# Editing a minibinder against a KTSC domain-containing protein

The starting design is a 77-residue minibinder that lays two helices and their connecting loop against a KTSC domain-containing protein from Pseudomonadota.

Target: MKRRRVDSTNITSIGYDERTKILEIEFNSGSTYQYNNVPVSEYIKLINADSVGKHFHQNIKNNYGFKKL

Starting design: QSARVRRIARIFARFLETFIDAARDGDSRAFVREIIREFETYARRKISSVSSRRERRQLRREARTIRAMMRRVLRSQ

Co-folded model of the target and the binder:
Amino acid sequence: MKRRRVDSTNITSIGYDERTKILEIEFNSGSTYQYNNVPVSEYIKLINADSVGKHFHQNIKNNYGFKKL
Amino acid sequence: QSARVRRIARIFARFLETFIDAARDGDSRAFVREIIREFETYARRKISSVSSRRERRQLRREARTIRAMMRRVLRSQ
């Protein structure tokens, strides 16, 4: 999955697959997670948020199924 | 300008950057249209939250400029 780097204290890069609705997040720790069934509108809100890390924590982390890669 | 207005304007610019990158990368028309849709929703909500009439007018002008730029990019595709 293609990812873009972001300016965040906790997140290194974010990728999204529009077809599968999978959001992929690489954290500064080096771990990578995939979040399932994420609407395209949520991805767009995330990458355009004032604080990417805060938006992820408040709106995504606990609202979608996920797996660690 | 207030810190709030500057923050809103910065996010307007980020939406435009996201849009231009998507158009350049050949992302689907549905995805590109969703960026526009989210921009319009964000702009409407945030502009209405600003108490100063002068600052609301400024943000509306900036939103119109960004919308015009997005339309121009779409027409050049």
């Amino acid at each position: 999955m293609k990812r873009r780097r972001v300016d965040s204290t906790n997140i290194t890069s974010i990728g999204y697959d529009e077809r599968t609705k999978i959001l992929e997040i690489e954290f500064n720790s080096g771990s990578t997670y995939q979040y399932n069934n994420v609407p395209v509108s949520e991805y767009i809100k995330l990458i355009n948020a004032d604080s990417v890390g805060k938006h992820f924590h408040q709106n995504i982390k606990n609202n979608y199924g996920f797996k660690k890669l | 300008q207030s810190a709030r207005v500057r923050r809103i304007a910065r996010i307007f610019a980020r939406f435009l950057e996201t849009f231009i990158d998507a158009a350049r990368d050949g992302d689907s028309r549905a995805f590109v249209r969703e960026i526009i849709r989210e921009f319009e929703t964000y702009a409407r909500r945030k502009i209405s939250s600003v108490s100063s009439r002068r600052e609301r007018r400024q943000l509306r002008r900036e939103a119109r400029t960004i919308r015009a730029m997005m339309r121009r990019v779409l027409r050049s595709q």

The binder's first helix runs past target N48, A49 and D50, and its loop reaches target E18. Its second helix rests on a target helix bearing V40, S41, Y43, I44 and K45. All structures and outcomes here are computed, and none has been confirmed by experiment. Each trial edits the best design so far, called the parent, and is compared with it. Edits always name binder residues.

Trial 1. Binder E34, in the second helix, lies against target V40, S41 and I44. What is E34->V likely to do to binding? Prediction: likely enhance it greatly, and the edit is kept. Valine still touches target V40 and S41, while elsewhere the binder gains contacts with target R4, Y16 and E18 and loses one with D50. A small nonpolar side chain probably suits this largely hydrophobic patch better than a charged one.

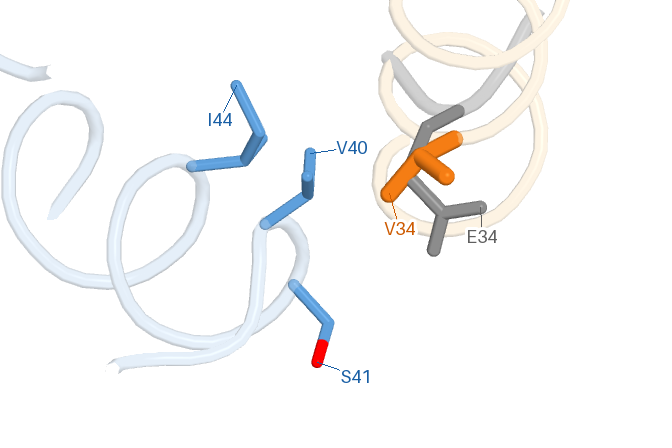
E34->V, with the old side chain in gray, the new one in orange, and target V40, S41 and I44 in blue. In every panel, a dashed line is a polar contact in that particular model; some don't hold up in repeat predictions, and the text doesn't count them.

Trial 2. Binder F31, also in the second helix, nestles among target Y16, E18, V40, Y43 and I44. Is F31->W a help, a hindrance, or neither? Prediction: a major hindrance, so the parent stays. The binder can no longer be placed reliably on the target. Tryptophan may be too large for the site, though there are no dependable contacts to show it.

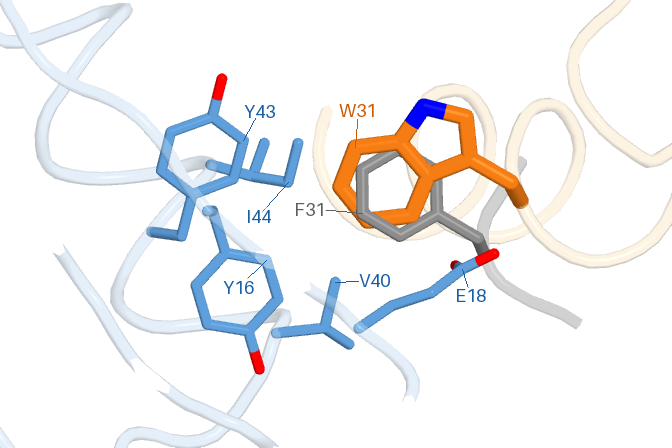
F31->W among target Y16, E18, V40, Y43 and I44.

Trial 3. In the first helix, binder R7 forms a salt bridge with target D50, and binder D21 with target R4. What happens when the binder carries R7->T and D21->N? Prediction: binding probably improves, and both edits carry forward. Threonine only grazes target D50, asparagine rests against target R4, and binder D25 now pairs with that arginine. Trading two salt bridges for one does not obviously explain the gain, and this trial cannot separate the edits.

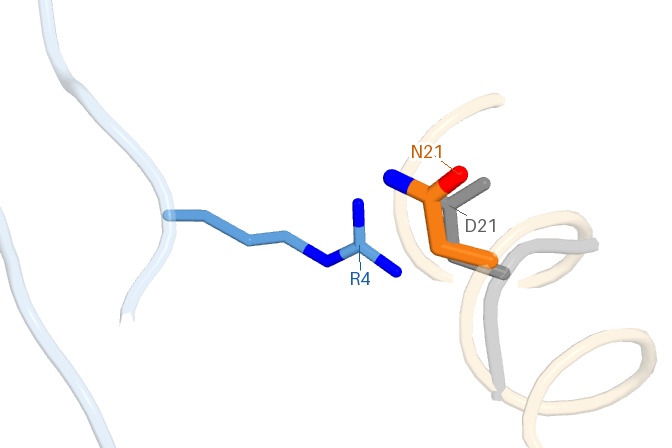
D21->N beside target R4.

Trial 4. Binder D25, at the end of the first helix, makes salt bridges with target K2 and R4. How is D25->Y likely to affect binding? Prediction: it likely diminishes it, and the edit is dropped. Tyrosine finds no lasting partner, and binder T18 loses contact with target I47. The cost could come from the missing charge or from a bulky ring disturbing the helix's fit.

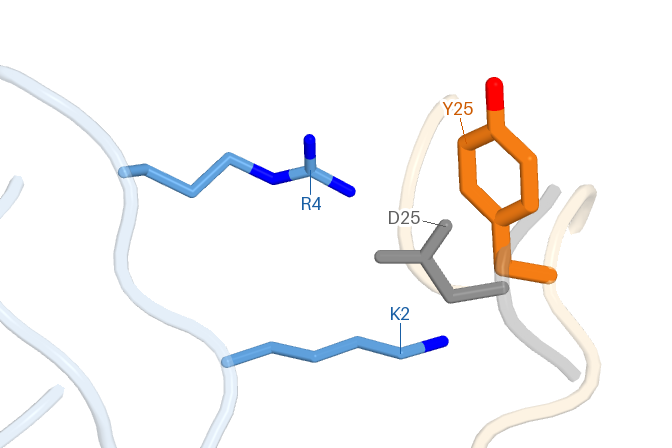
D25->Y near target K2 and R4.

Trial 5. Binder D27, in the loop, sits near target E18, another negative charge. What is your verdict on D27->R: help, hindrance, or neither? Prediction: a help, and this design becomes the parent. Arginine forms a salt bridge with target E18 and a hydrogen bond to the backbone of target Y16. Turning repulsion into attraction is the likely benefit.

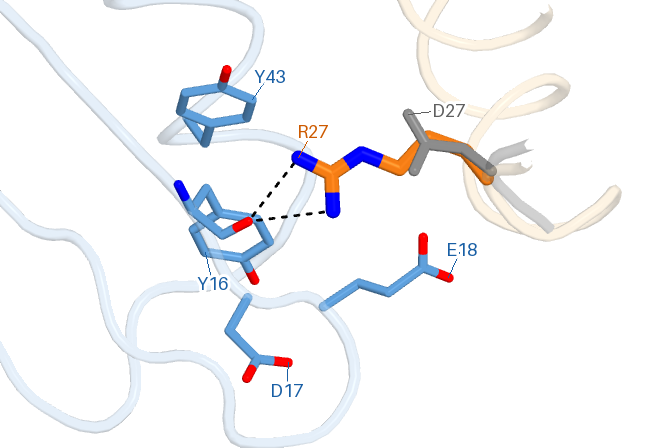
D27->R with target Y16, D17, E18 and Y43.

Trial 6. Binder F31 touches target Y16, E18, V40, Y43 and I44, while binder E38, further along the second helix, lies against target I44 and K45. What happens to binding with F31->L and E38->A? Prediction: it probably deteriorates, so neither edit is kept. Leucine reaches only target E18 and V40, and alanine scarcely meets target I44. Both smaller side chains cover less surface, so either could be responsible.

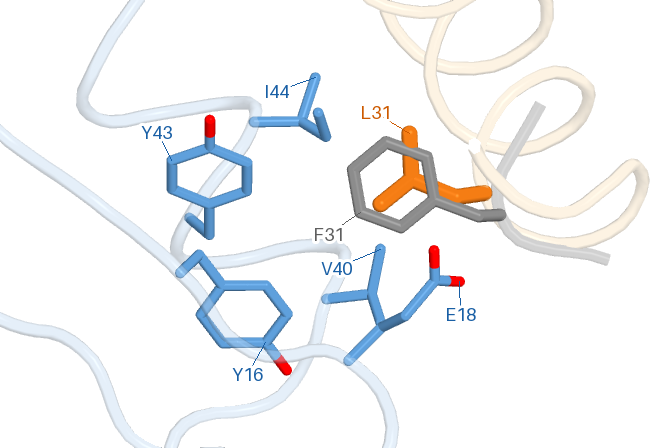
F31->L among target Y16, E18, V40, Y43 and I44.

Trial 7. Binder R27 holds target E18 and the Y16 backbone, and binder F31 touches both residues plus target V40, Y43 and I44. What are R27->M and F31->Y likely to do to binding? Prediction: likely diminish it sharply, and the parent stands. Methionine merely leans on target E18, tyrosine misses target Y43, and binder S28 loses its backbone hydrogen bond to target E18. The loop's lost polar contacts are a plausible cause, though the ring may contribute.

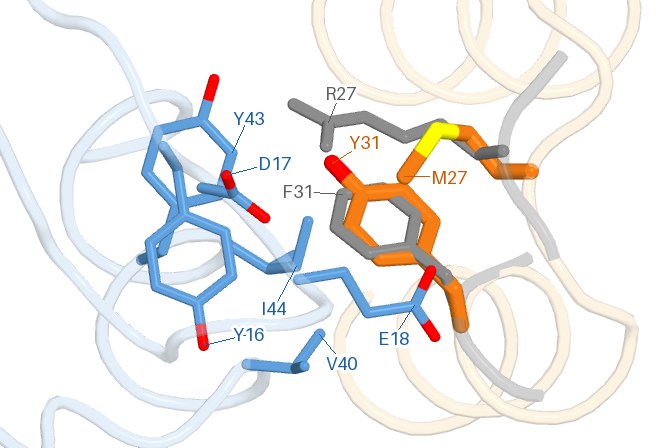
R27->M and F31->Y with target Y16, D17, E18, V40, Y43 and I44.

Trial 8. Binder N21 rests against target R4. Would the reversal N21->D help, hinder, or do neither? Prediction: neither, really, so asparagine stays. Aspartate restores the salt bridge with target R4 to no evident benefit. This hints that the gain in trial 3 owes more to R7->T, although the parent has since changed.

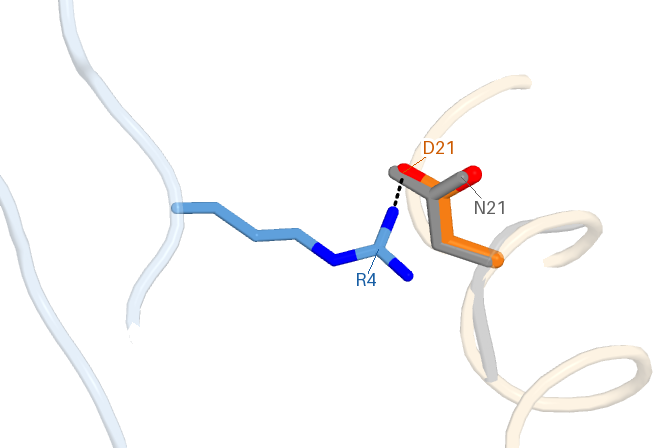
N21->D beside target R4.

Trial 9. Binder D25 still pairs with target K2 and R4. What happens when the binder carries D25->G? Prediction: binding probably stays level, and the parent is retained. Both salt bridges vanish, binder N21 leaves target R4, and binder E38 picks up target S41. The bridges therefore seem dispensable, which points to tyrosine's bulk as the likelier problem in trial 4.

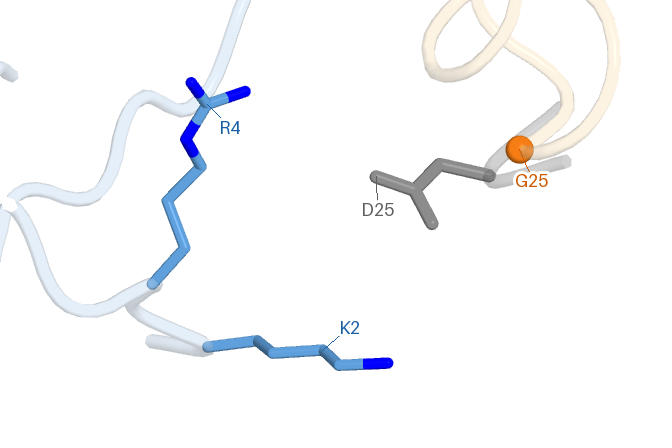
D25->G near target K2 and R4.

Trial 10. Binder R10, in the first helix, pairs with target D50 in the starting design but has no stable contact in the parent. What is R10->Q likely to do to binding? Prediction: likely nothing, and it is not adopted. Glutamine finds no partner either, so the position appears to contribute little.

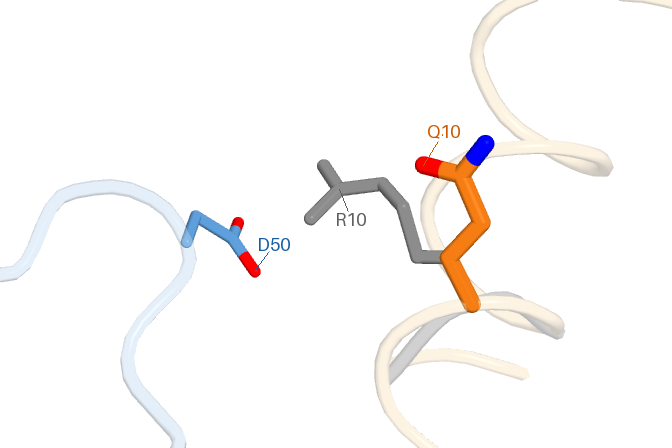
R10->Q with target D50.

Trial 11. Binder R14, in the first helix, touches target N48 and hydrogen-bonds to the backbone of target A49. Is R14->N a help, a hindrance, or neither? Prediction: neither, and arginine remains. The shorter asparagine just brushes target N48. The lost hydrogen bond may be worth little because water can replace it.

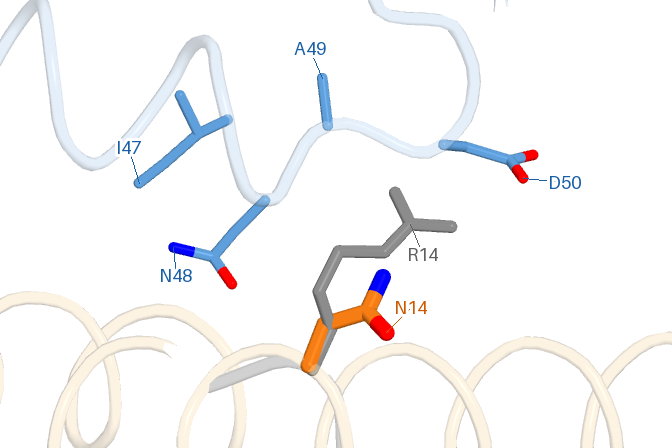
R14->N near target I47, N48, A49 and D50.

Trial 12. Neighboring binder F15 lies against target N48 and makes a backbone hydrogen bond to it. What becomes of binding with F15->N? Prediction: it probably holds steady, leaving the parent in place. Asparagine also touches and hydrogen-bonds to target N48, and binder I11 meets target D50. An aromatic ring seems unnecessary opposite this polar residue.

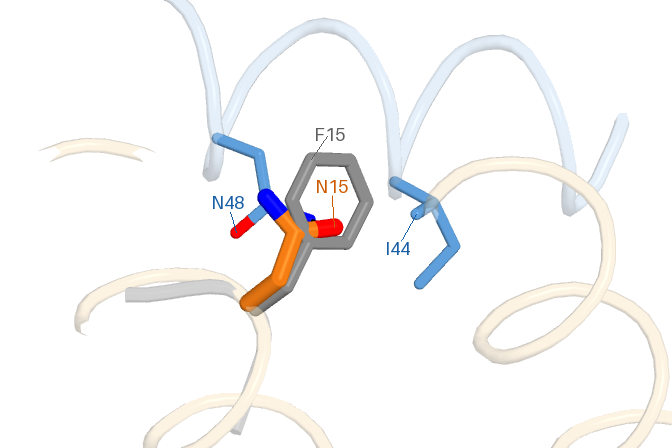
F15->N near target I44 and N48.

Trial 13. Binder E38 contacts target I44 and K45. What is E38->M likely to do to binding? Prediction: likely diminish it, so glutamate stays. Methionine touches target S41, I44 and K45. Binder V34 gains target I44 and binder I11 gains target D50, but binder F31 loses target I44. That shift may matter, as may removing a negative charge near the target's lysine.

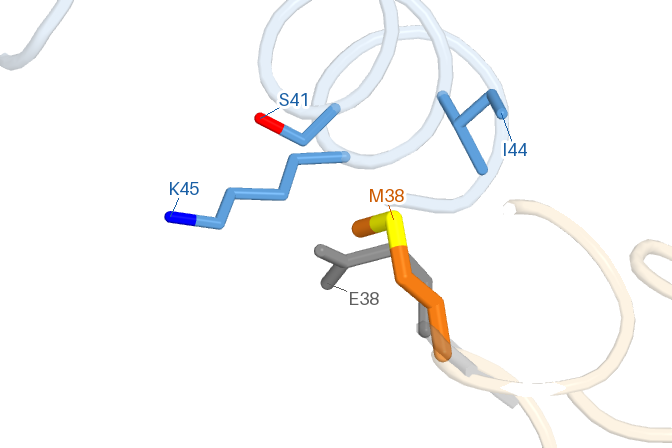
E38->M with target S41, I44 and K45.

Trial 14. Binder N21 touches target R4, and binder E38 touches target I44 and K45. What is your verdict on N21->S with E38->K? Prediction: a hindrance, and both are discarded. Serine makes no stable contact, and lysine meets target S41 and I44 but not K45. Repulsion between the two lysines is plausible, though neither edit is tested alone.

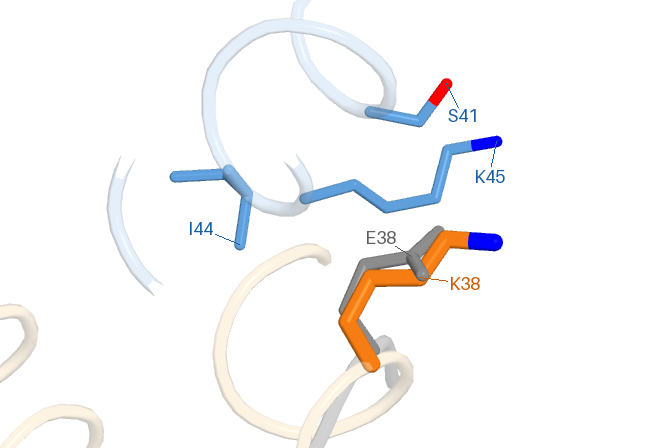
E38->K with target S41, I44 and K45.

Trial 15. In the loop, binder R27 engages target Y16 and E18, and binder S28 hydrogen-bonds to target E18 through both backbone and side chain. What happens with R27->H and S28->A? Prediction: binding probably deteriorates severely, and the parent stays. Histidine offers target E18 a hydrogen bond in place of the salt bridge, and alanine hardly reaches it. Together the edits appear to undo most of the loop's polar network.

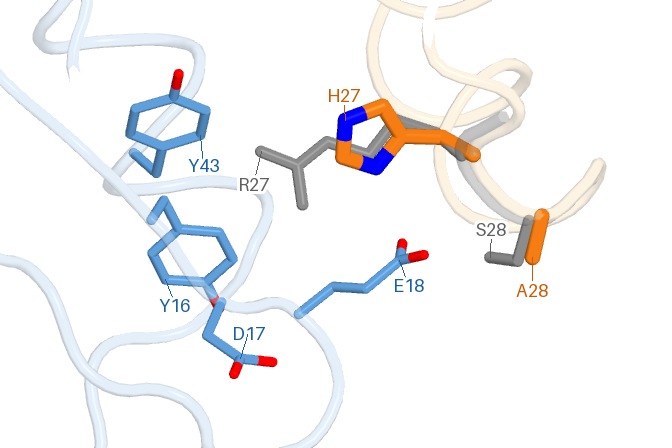
R27->H and S28->A with target Y16, D17, E18 and Y43.

Trial 16. Binder R27 links target E18 and the backbone of target Y16. How is R27->E likely to affect binding? Prediction: it likely weakens it, and the edit is rejected. Glutamate puts a negative charge beside target E18, and binder S28 loses its backbone hydrogen bond there. Like charges probably repel, as with the original aspartate.

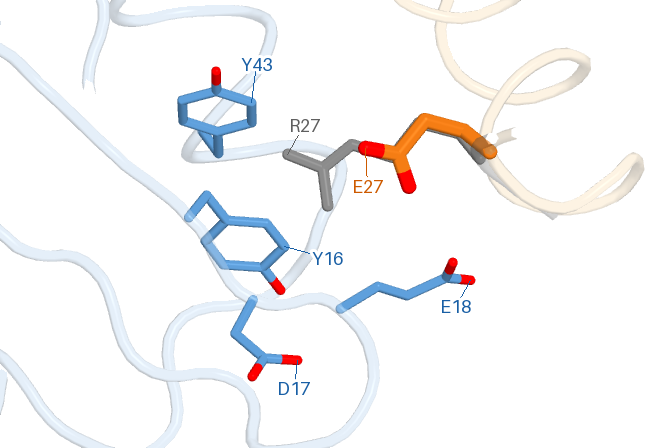
R27->E with target Y16, D17, E18 and Y43.

Trial 17. Binder R14 meets target N48 and the A49 backbone. Does R14->Q help, hinder, or do neither? Prediction: neither, really, so the parent is unchanged. Glutamine keeps contact with target N48 but lacks the hydrogen bond, and binder R24 comes near the similarly charged target R4. Again, this position seems tolerant of neutral polar side chains.

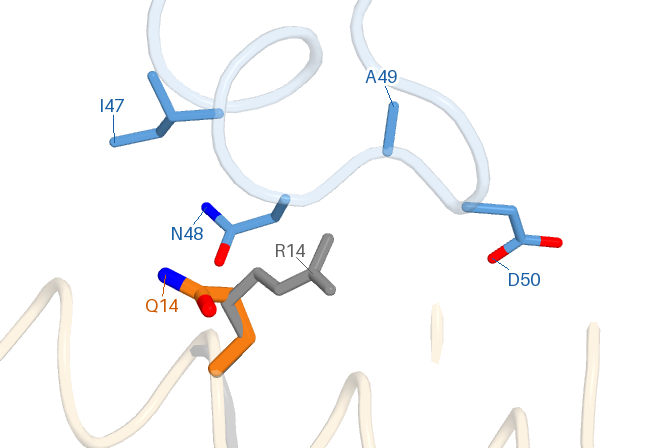
R14->Q near target I47, N48, A49 and D50.

Trial 18. Binder R27 has its salt bridge to target E18 and its hydrogen bond to target Y16. What happens when the binder carries R27->N? Prediction: binding probably deteriorates, so arginine is retained. Asparagine hydrogen-bonds to target E18 alone. Avoiding repulsion appears insufficient, and arginine's charge and reach probably add something of their own.

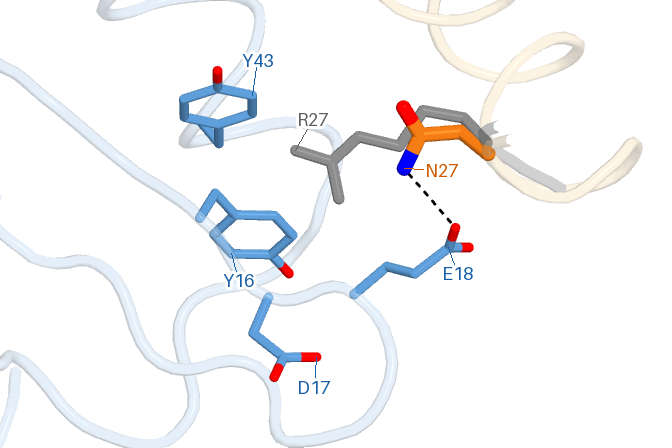
R27->N with target Y16, D17, E18 and Y43.

Trial 19. Binder T7 grazes target D50, and binder F31 sits among target Y16, E18, V40, Y43 and I44. What are T7->H and F31->Y likely to do to binding? Prediction: likely nothing, and neither is kept. Histidine hydrogen-bonds to target D50, which binder Y42 now also touches, and the new tyrosine keeps all of phenylalanine's partners. Tyrosine seems tolerable here, casting suspicion on R27->M in trial 7, although histidine could be masking a cost.

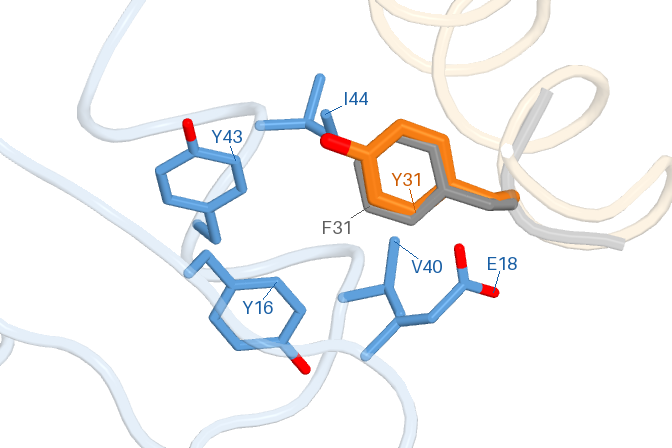
F31->Y among target Y16, E18, V40, Y43 and I44.

The best design overall comes from trial 5 and carries R7->T, D21->N, D27->R and E34->V. It is predicted to bind far better than the starting design, with a confidently modelled interface.

Final design: QSARVRTIARIFARFLETFINAARDGRSRAFVRVIIREFETYARRKISSVSSRRERRQLRREARTIRAMMRRVLRSQ

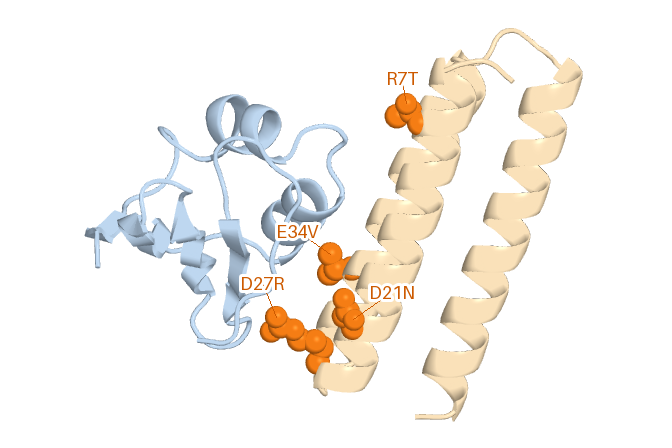
The final complex, with the target in pale blue, the binder in pale orange, and side chains that differ from the start as orange spheres.

The predictions favor an interface carried by the binder's loop and second helix. In the loop, they favor arginine at 27, which reaches target E18 and the Y16 backbone. Serine at 28 adds hydrogen bonds to target E18, though its contribution is never isolated. In the helix, they favor a phenylalanine-sized ring at 31, small nonpolar valine at 34 against target V40 and S41, and glutamate at 38 beside target I44 and K45. The first helix looks more forgiving, with binder positions 10, 14, 15, 21 and 25 each accepting a substitution at little predicted cost. On the binder, the predictions argue against acidic or short neutral residues at 27, tryptophan at 31, glutamate at 34, tyrosine at 25, and methionine or possibly lysine at 38.